# A nanobody interface with pyridoxamine 5'-phosphate oxidase

The target was pyridoxamine 5'-phosphate oxidase from Micrococcaceae.

Target sequence: MMFEHDNPILELTDDQSWKLLKNTSHGRIVLTAAGETDIFPINYMVHDAVLLMRSAPGTKLAEITINENVVFETDGITSEEAWSVVVKGTARVLQSGEEIAEAESLGLKTWIPTMKDFYIEVKPERISGRHFILGDQPERF

Starting nanobody (VHH), numbered sequentially rather than by an antibody scheme: QVQLQESGGGLVQAGGSLRLSCAVSGITVSSAANYWYRQAPGKQRELVAIILIADITEYADSAKGRFTISRDNTKNTVYLQMDNLKPEDTAVYYCNAKFNRQYYWGQGTQVTVSS

This is the structural model for those sequences.
Amino acid sequence: MMFEHDNPILELTDDQSWKLLKNTSHGRIVLTAAGETDIFPINYMVHDAVLLMRSAPGTKLAEITINENVVFETDGITSEEAWSVVVKGTARVLQSGEEIAEAESLGLKTWIPTMKDFYIEVKPERISGRHFILGDQPERF
Amino acid sequence: QVQLQESGGGLVQAGGSLRLSCAVSGITVSSAANYWYRQAPGKQRELVAIILIADITEYADSAKGRFTISRDNTKNTVYLQMDNLKPEDTAVYYCNAKFNRQYYWGQGTQVTVSS
Repeated sequence: MMFEHDNPILELTDDQSWKLLKNTSHGRIVLTAAGETDIFPINYMVHDAVLLMRSAPGTKLAEITINENVVFETDGITSEEAWSVVVKGTARVLQSGEEIAEAESLGLKTWIPTMKDFYIEVKPERISGRHFILGDQPERF
Repeated sequence: QVQLQESGGGLVQAGGSLRLSCAVSGITVSSAANYWYRQAPGKQRELVAIILIADITEYADSAKGRFTISRDNTKNTVYLQMDNLKPEDTAVYYCNAKFNRQYYWGQGTQVTVSS
């Protein structure tokens, strides 16, 4: 699909959305449990078509256990472009020593690492991306 | 000053290939949105290909599967590889960059595909 100069919004294909996900290392995860919805900043990486996340211990472990359905979002903006990718999927906390060792070997960074960090895997079920060309534009050429 | 200069056009037989280059000065290609347009005689200028952040690309239906946009950040150059060319691809091809909310155009390069 090709967009016009005066059509500043593009819906991305799955492949384009994945490329943006692979090019970013942070976003926010949205958790909903018992009628409460929380937003949580989080570092992530793409590995084997899933999102791996590293988080400090806290109440979010319980929320994922109660309701595995999560939403993840990441975005970016420059002077010329803006984009956003939303992932809807299911989350689980990695529990086996083997899975944790594999996740650690990938070098996933976090803003505030602790020795008791845990790892979350989000399996995407739906991905959507939007891209915007910024500015009032363009007249004739 | 921002300048874009196309090269690589010419005469080619149907089924052939050409690689167009767009040398850019005055801005860094990785910080801009980059486009190829073409204009055939008697027709309006049309968008052919786009390269966006993370090298995300889009193509006009008429170019899909035959044309590939790319860029080389070390040479500050945008490319259009055109394969399996058809007479209807005959046009003046223009590169374009959007930077600081302004569009910058090259002068165009003629591509002529003979049958």

Every structure and every effect on binding described here was predicted by computation, not measured.

## The CDR3 loop

The first candidate, Arg101→Lys in the binder's CDR3, scored level with the start, which remained the working design. The replacement kept the positive charge, and neither version could be placed reliably on the target, so there were no contacts to compare.

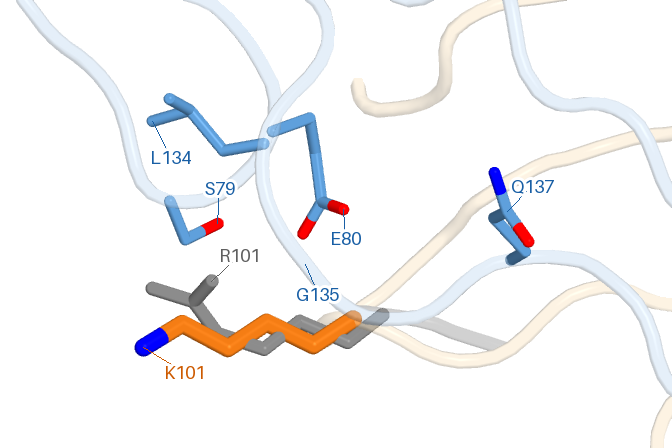
Arg101→Lys, with the old side chain in gray, the new one in orange, and target Ser79, Glu80, Leu134, Gly135 and Gln137 in blue. The close-ups each come from a single predicted structure, whose polar contacts are dashed; the discussion ignores those that don't recur across predictions.

Tyr103→Thr, in the same loop, also left the score about where it was and was set aside. With a small polar side chain in place of the aromatic ring, the binding position was still uncertain.

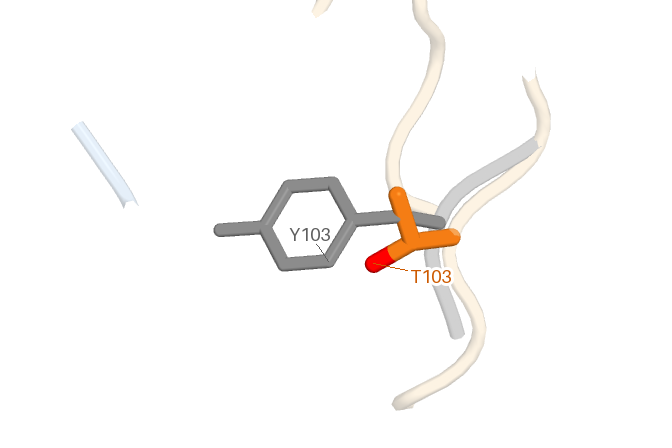
Tyr103→Thr, with the old binder overlaid on the new pose and no target residue near enough to draw.

Tyr103→Phe was predicted to stabilize the complex and entered the working design. The nanobody now had a defined position, with its Phe103 against target Pro138. Phenylalanine keeps the ring that threonine lacked but drops tyrosine's hydroxyl, which may have suited the nonpolar surface of the proline.

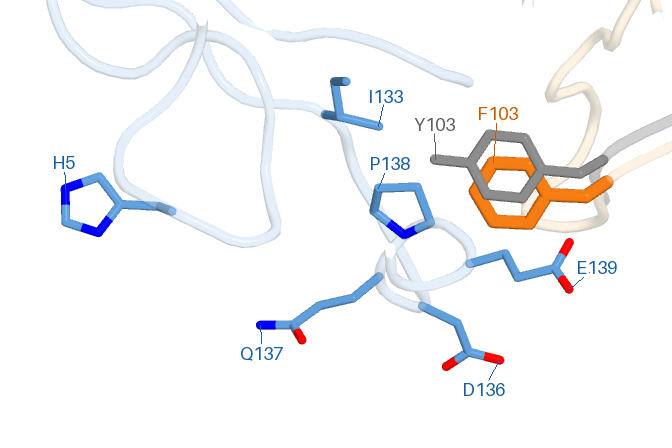
Tyr103→Phe near target Ile133, Asp136, Gln137, Pro138 and Glu139.

Lys98→Tyr scored far below the working design and was discarded. The binder's Lys98 had rested against target Ile133 and hydrogen-bonded to the backbone of Leu134. With tyrosine there, no dependable arrangement emerged, perhaps because the rigid ring was harder to accommodate in this particular sequence than a flexible lysine.

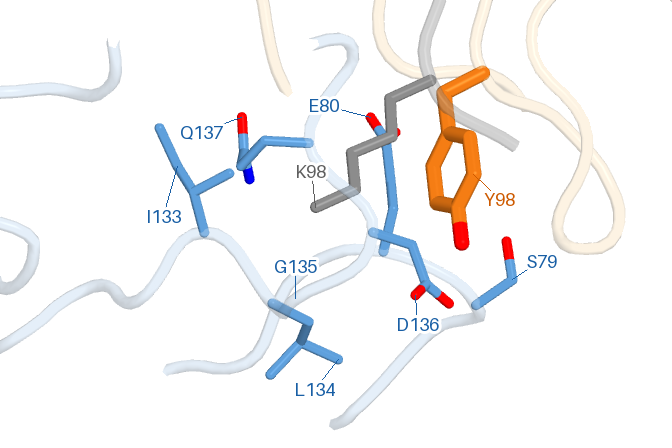
Lys98→Tyr among target Ser79, Glu80 and the stretch from Ile133 to Gln137.

## CDR2 and the neighboring CDR3 contacts

Ile56→Val, in CDR2, was inferior by the score, so isoleucine stayed. It had nestled against Gln16, Lys19 and Leu20 on a target helix, whereas the valine version had no secure placement. Valine is shorter by one carbon, and that extra reach was probably needed to meet the leucine and the hydrocarbon stems of its polar neighbors.

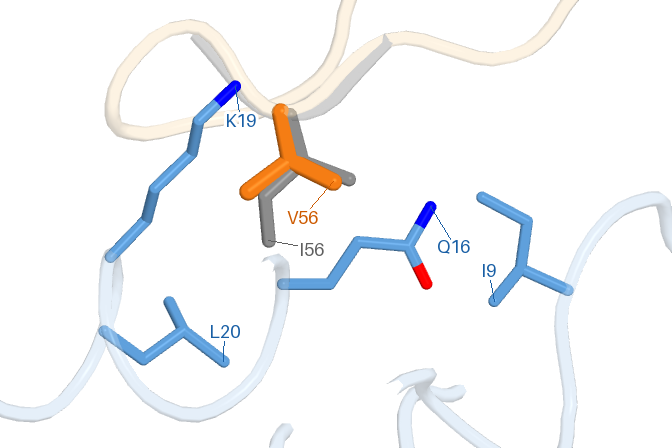
Ile56→Val, with the variant overlaid on the earlier design's pose, beside target Ile9, Gln16, Lys19 and Leu20.

Phe99→Tyr, in CDR3, made no real difference to the score and was not kept. Either ring only grazed target Glu80, suggesting that the added hydroxyl had little to do. Binder Leu52 gained contact with target Ile133, without evident benefit.

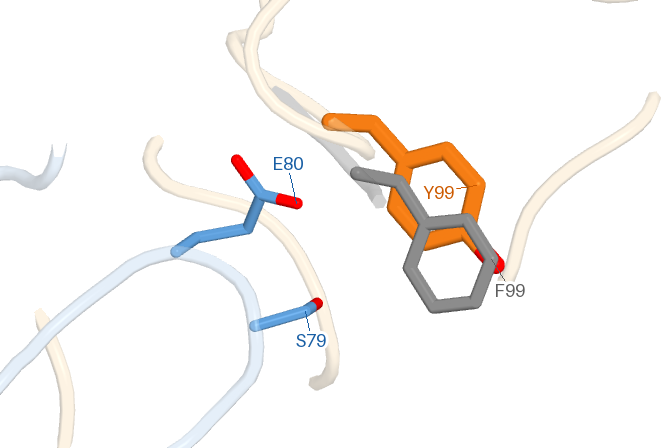
Phe99→Tyr beside target Ser79 and Glu80.

Glu58→Asp, in CDR2, scored on a par with the working design, which kept its glutamate. Glu58 had lain against target Phe3 and Ile9 and hydrogen-bonded to Gln16. The shorter aspartate retained only Phe3, and binder Lys98 lost its packing against target Ile133. These contacts apparently counted for little at this stage.

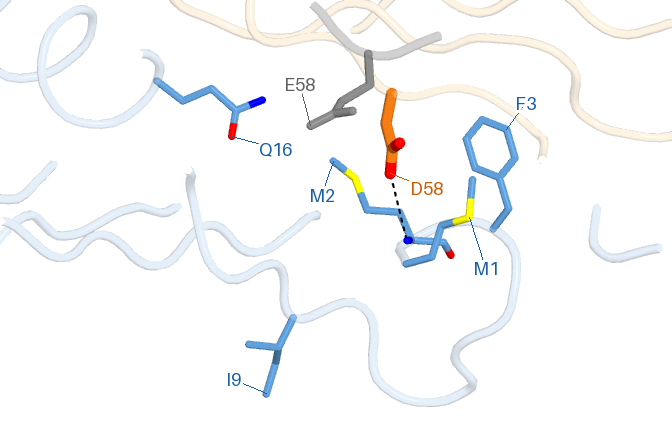
Glu58→Asp near target Met1, Met2, Phe3, Ile9 and Gln16.

The pair Glu58→Tyr/Lys98→Tyr was predicted to destabilize the complex and was dropped. The charged side chains had reached the target's N-terminal region and its Ile133 and Leu134, respectively. With bulky rings at both positions, the nanobody's placement became too uncertain to assign new contacts.

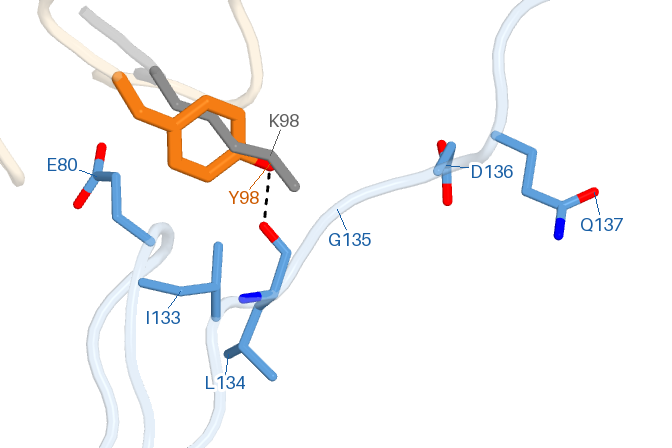
Lys98→Tyr, from the Glu58→Tyr/Lys98→Tyr candidate, with target Glu80 and Ile133 through Gln137.

With Ile53→Ser in CDR2, the candidate scored below the working design and was rejected. Binder Ile53 had pressed against target Glu81 and Trp83 while its backbone hydrogen-bonded to Glu81. Serine could in principle make the same backbone bond, yet it gave no reliable binding position, which pointed to a need for the larger hydrophobic side chain.

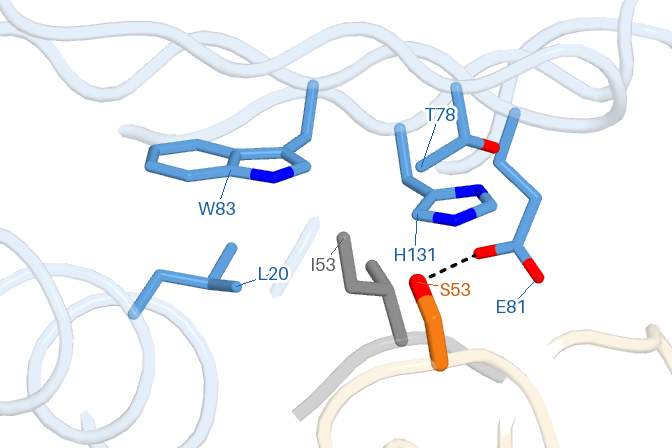
Ile53→Ser among target Leu20, Thr78, Glu81, Trp83 and His131.

Glu58→Tyr/Phe103→Asn was neither superior nor inferior by the score and was not carried forward. The nanobody shifted, and Tyr58 traded the glutamate's partners for target Leu10, His131 and Ile133, with a hydrogen bond to His131. Asn103 found no lasting partner where phenylalanine had met target Pro138.

Elsewhere, binder Ala54 moved from target Asn23 to Lys19, binder Lys98 moved from target Ile133 to Glu80, and binder Ala33 also met Glu80. The backbone of binder Thr57 lost its bond to target Gln16. Gains and losses may have balanced, in an arrangement that could do without a ring at position 103.

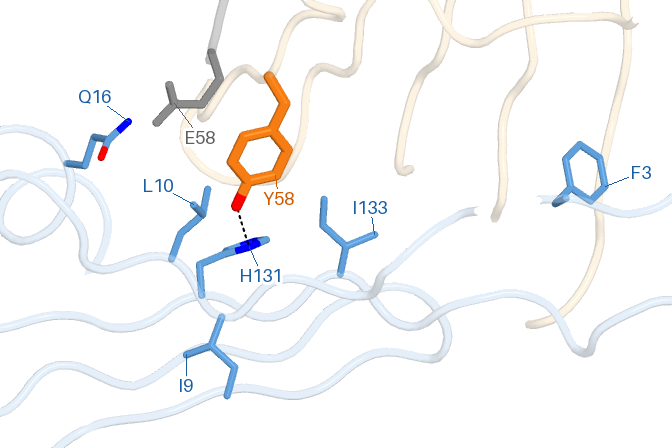
Glu58→Tyr, from the Glu58→Tyr/Phe103→Asn candidate, with target Phe3, Ile9, Leu10, Gln16, His131 and Ile133.

## CDR1 and the surrounding face

Tyr35→Trp/Asp55→Ile, spanning CDR1 and CDR2, proved inferior by the score and was left behind. Binder Tyr35 had only brushed target Ile133, as binder Asp55 had target Lys19, yet the candidate could not be positioned with confidence. Such faint contacts did not explain the result, and the effect of the larger ring could not be separated from that of the lost charge.

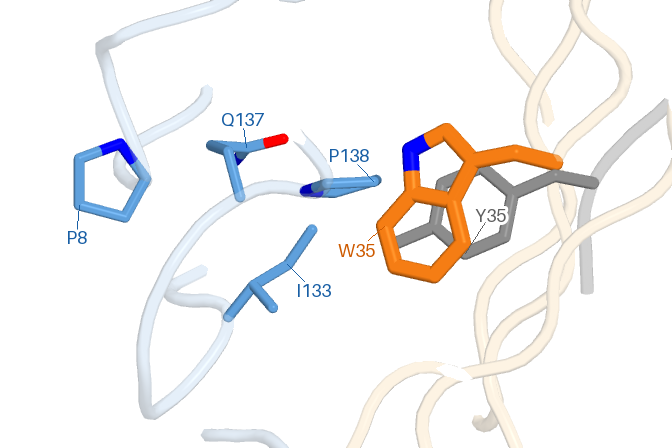
Tyr35→Trp, from the Tyr35→Trp/Asp55→Ile candidate, near target Pro8, Ile133, Gln137 and Pro138.

Ala32→Gly/Lys98→Tyr scored far above the working design and took its place. In CDR1, Gly32 made only glancing contact with target Glu81, as alanine had. Tyr98 preserved lysine's contact with target Ile133 and its hydrogen bond to the Leu134 backbone, and also leaned on Glu80. Binder Leu52, Ala54 and Glu58 gained packing against target Ile133, Lys19 and Leu10, respectively. Hydrogen bonds from binder Glu58 to target Gln16 and from the binder's Arg101 backbone to target Glu80 were lost.

On its own, Lys98→Tyr had scored far below the same working design, so its effect depended on position 32. Glycine may have provided room or backbone flexibility that let the ring settle. Ala32→Gly was never tried alone, so the gain could be credited only to the pair.

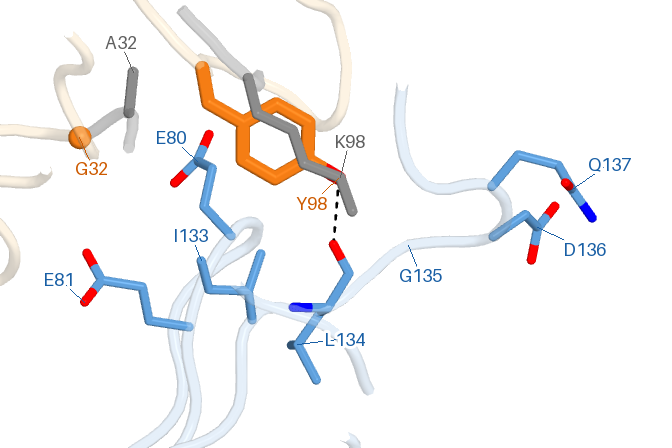
Ala32→Gly/Lys98→Tyr with target Glu80, Glu81 and Ile133 through Gln137.

Ser31→Asp, in CDR1, was predicted to destabilize the complex, and serine was retained. Both side chains merely skimmed target Glu80. Binder Glu58 regained its bond to target Gln16 and binder Phe103 picked up target Gln137 and Pro138, while binder Leu52 lost target Glu81. These changes did not clearly explain the outcome, but repulsion between aspartate and the target's acidic Glu80 and Glu81 was a plausible cause.

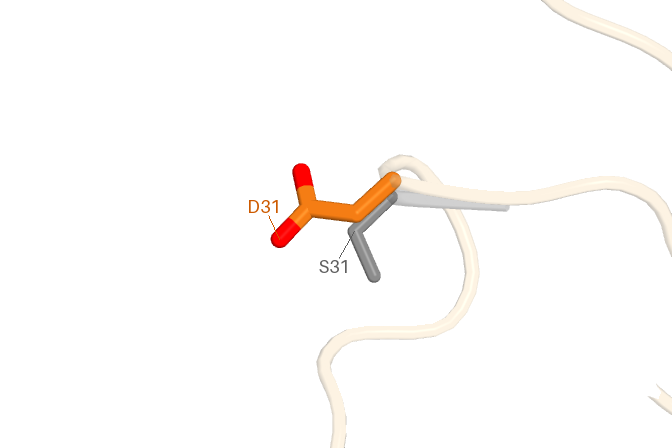
Ser31→Asp, with no target residue close enough to be shown.

Ala33→Val, also in CDR1, was superior by the score and joined the working design. Alanine had scarcely reached target Glu81, whereas the branched valine packed against it, probably covering the hydrocarbon part of the glutamate. Binder Leu52 gave up contact with that same residue, and binder Ile50 gained contact with target Arg140.

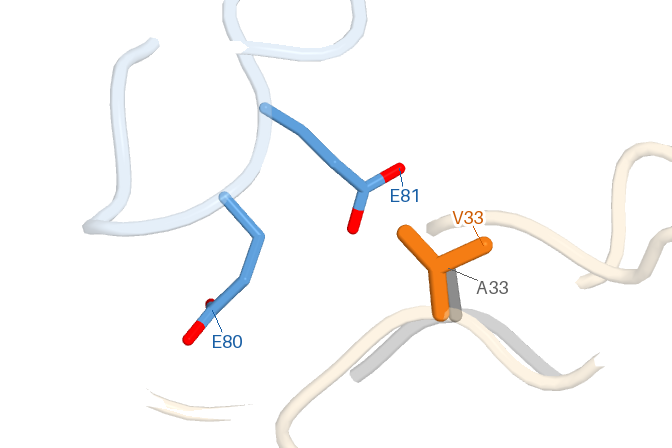
Ala33→Val beside target Glu80 and Glu81.

Glu58→Tyr, now alone, was predicted to destabilize the complex greatly and was not adopted. In this working design, binder Glu58 lay against target Leu10 and Phe141 and formed a salt bridge with Arg140. The neutral tyrosine held no consistent contact, the nanobody shifted, and its Tyr35 and Tyr37 lost their hold on target Glu139. Tyrosine had been tolerated earlier alongside Asn103, when there was no such salt bridge to lose, so the charge had probably become more important as the interface changed.

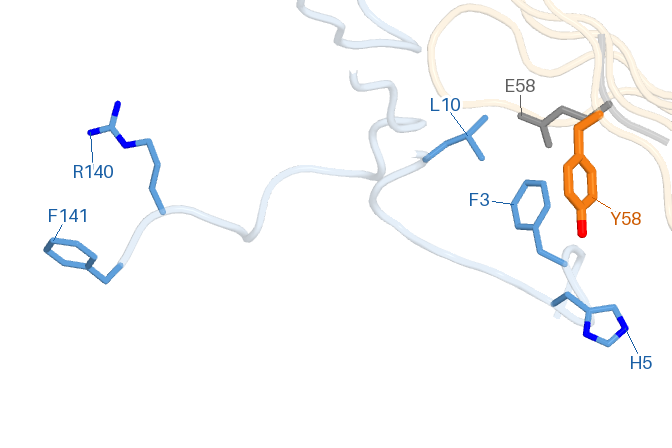
Glu58→Tyr near target Phe3, His5, Leu10, Arg140 and Phe141.

## The whole binding face

The best design overall carried Ala32→Gly/Ala33→Val/Lys98→Tyr/Tyr103→Phe. It scored far above the start, and its interface was predicted with confidence.

Final sequence: QVQLQESGGGLVQAGGSLRLSCAVSGITVSSGVNYWYRQAPGKQRELVAIILIADITEYADSAKGRFTISRDNTKNTVYLQMDNLKPEDTAVYYCNAYFNRQFYWGQGTQVTVSS

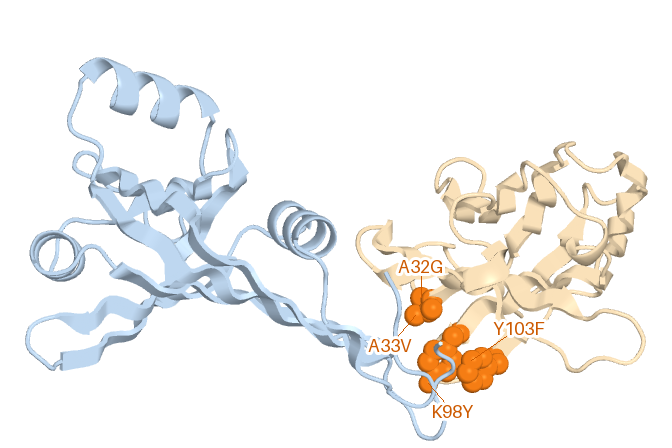
The final complex, with the target in pale blue, the binder in pale orange, and side chains that differ from the start as orange spheres.

The predictions favored a largely hydrophobic CDR2. Binder Ile53 sat against target Glu81 and Trp83, Leu52 against target His131 and Ile133, and Ala54 and Ile56 along the target helix spanning Gln16 to Asn23. Backbone hydrogen bonds from binder Ile53 and Thr57 supported this patch.

At the target's C-terminal end, they favored an acidic residue at binder position 58 to pair with target Arg140, and hydrogen bonds from binder Tyr35 and Tyr37 to target Glu139, which the binder's Phe103 ring also met. The binder's nonpolar Leu47, Ile50 and Ala60 gathered around target Phe141.

Near the target's Glu80, Glu81 and Leu134, the preferred binder combination was tyrosine at 98 together with glycine at 32, plus valine at 33, while Asn100 and Arg101 added hydrogen bonds. The predictions argued against shortening Ile53 or Ile56, placing an acid at 31, combining Trp35 with Ile55, introducing Tyr98 without Gly32, and exchanging Glu58 for tyrosine once its salt bridge had formed.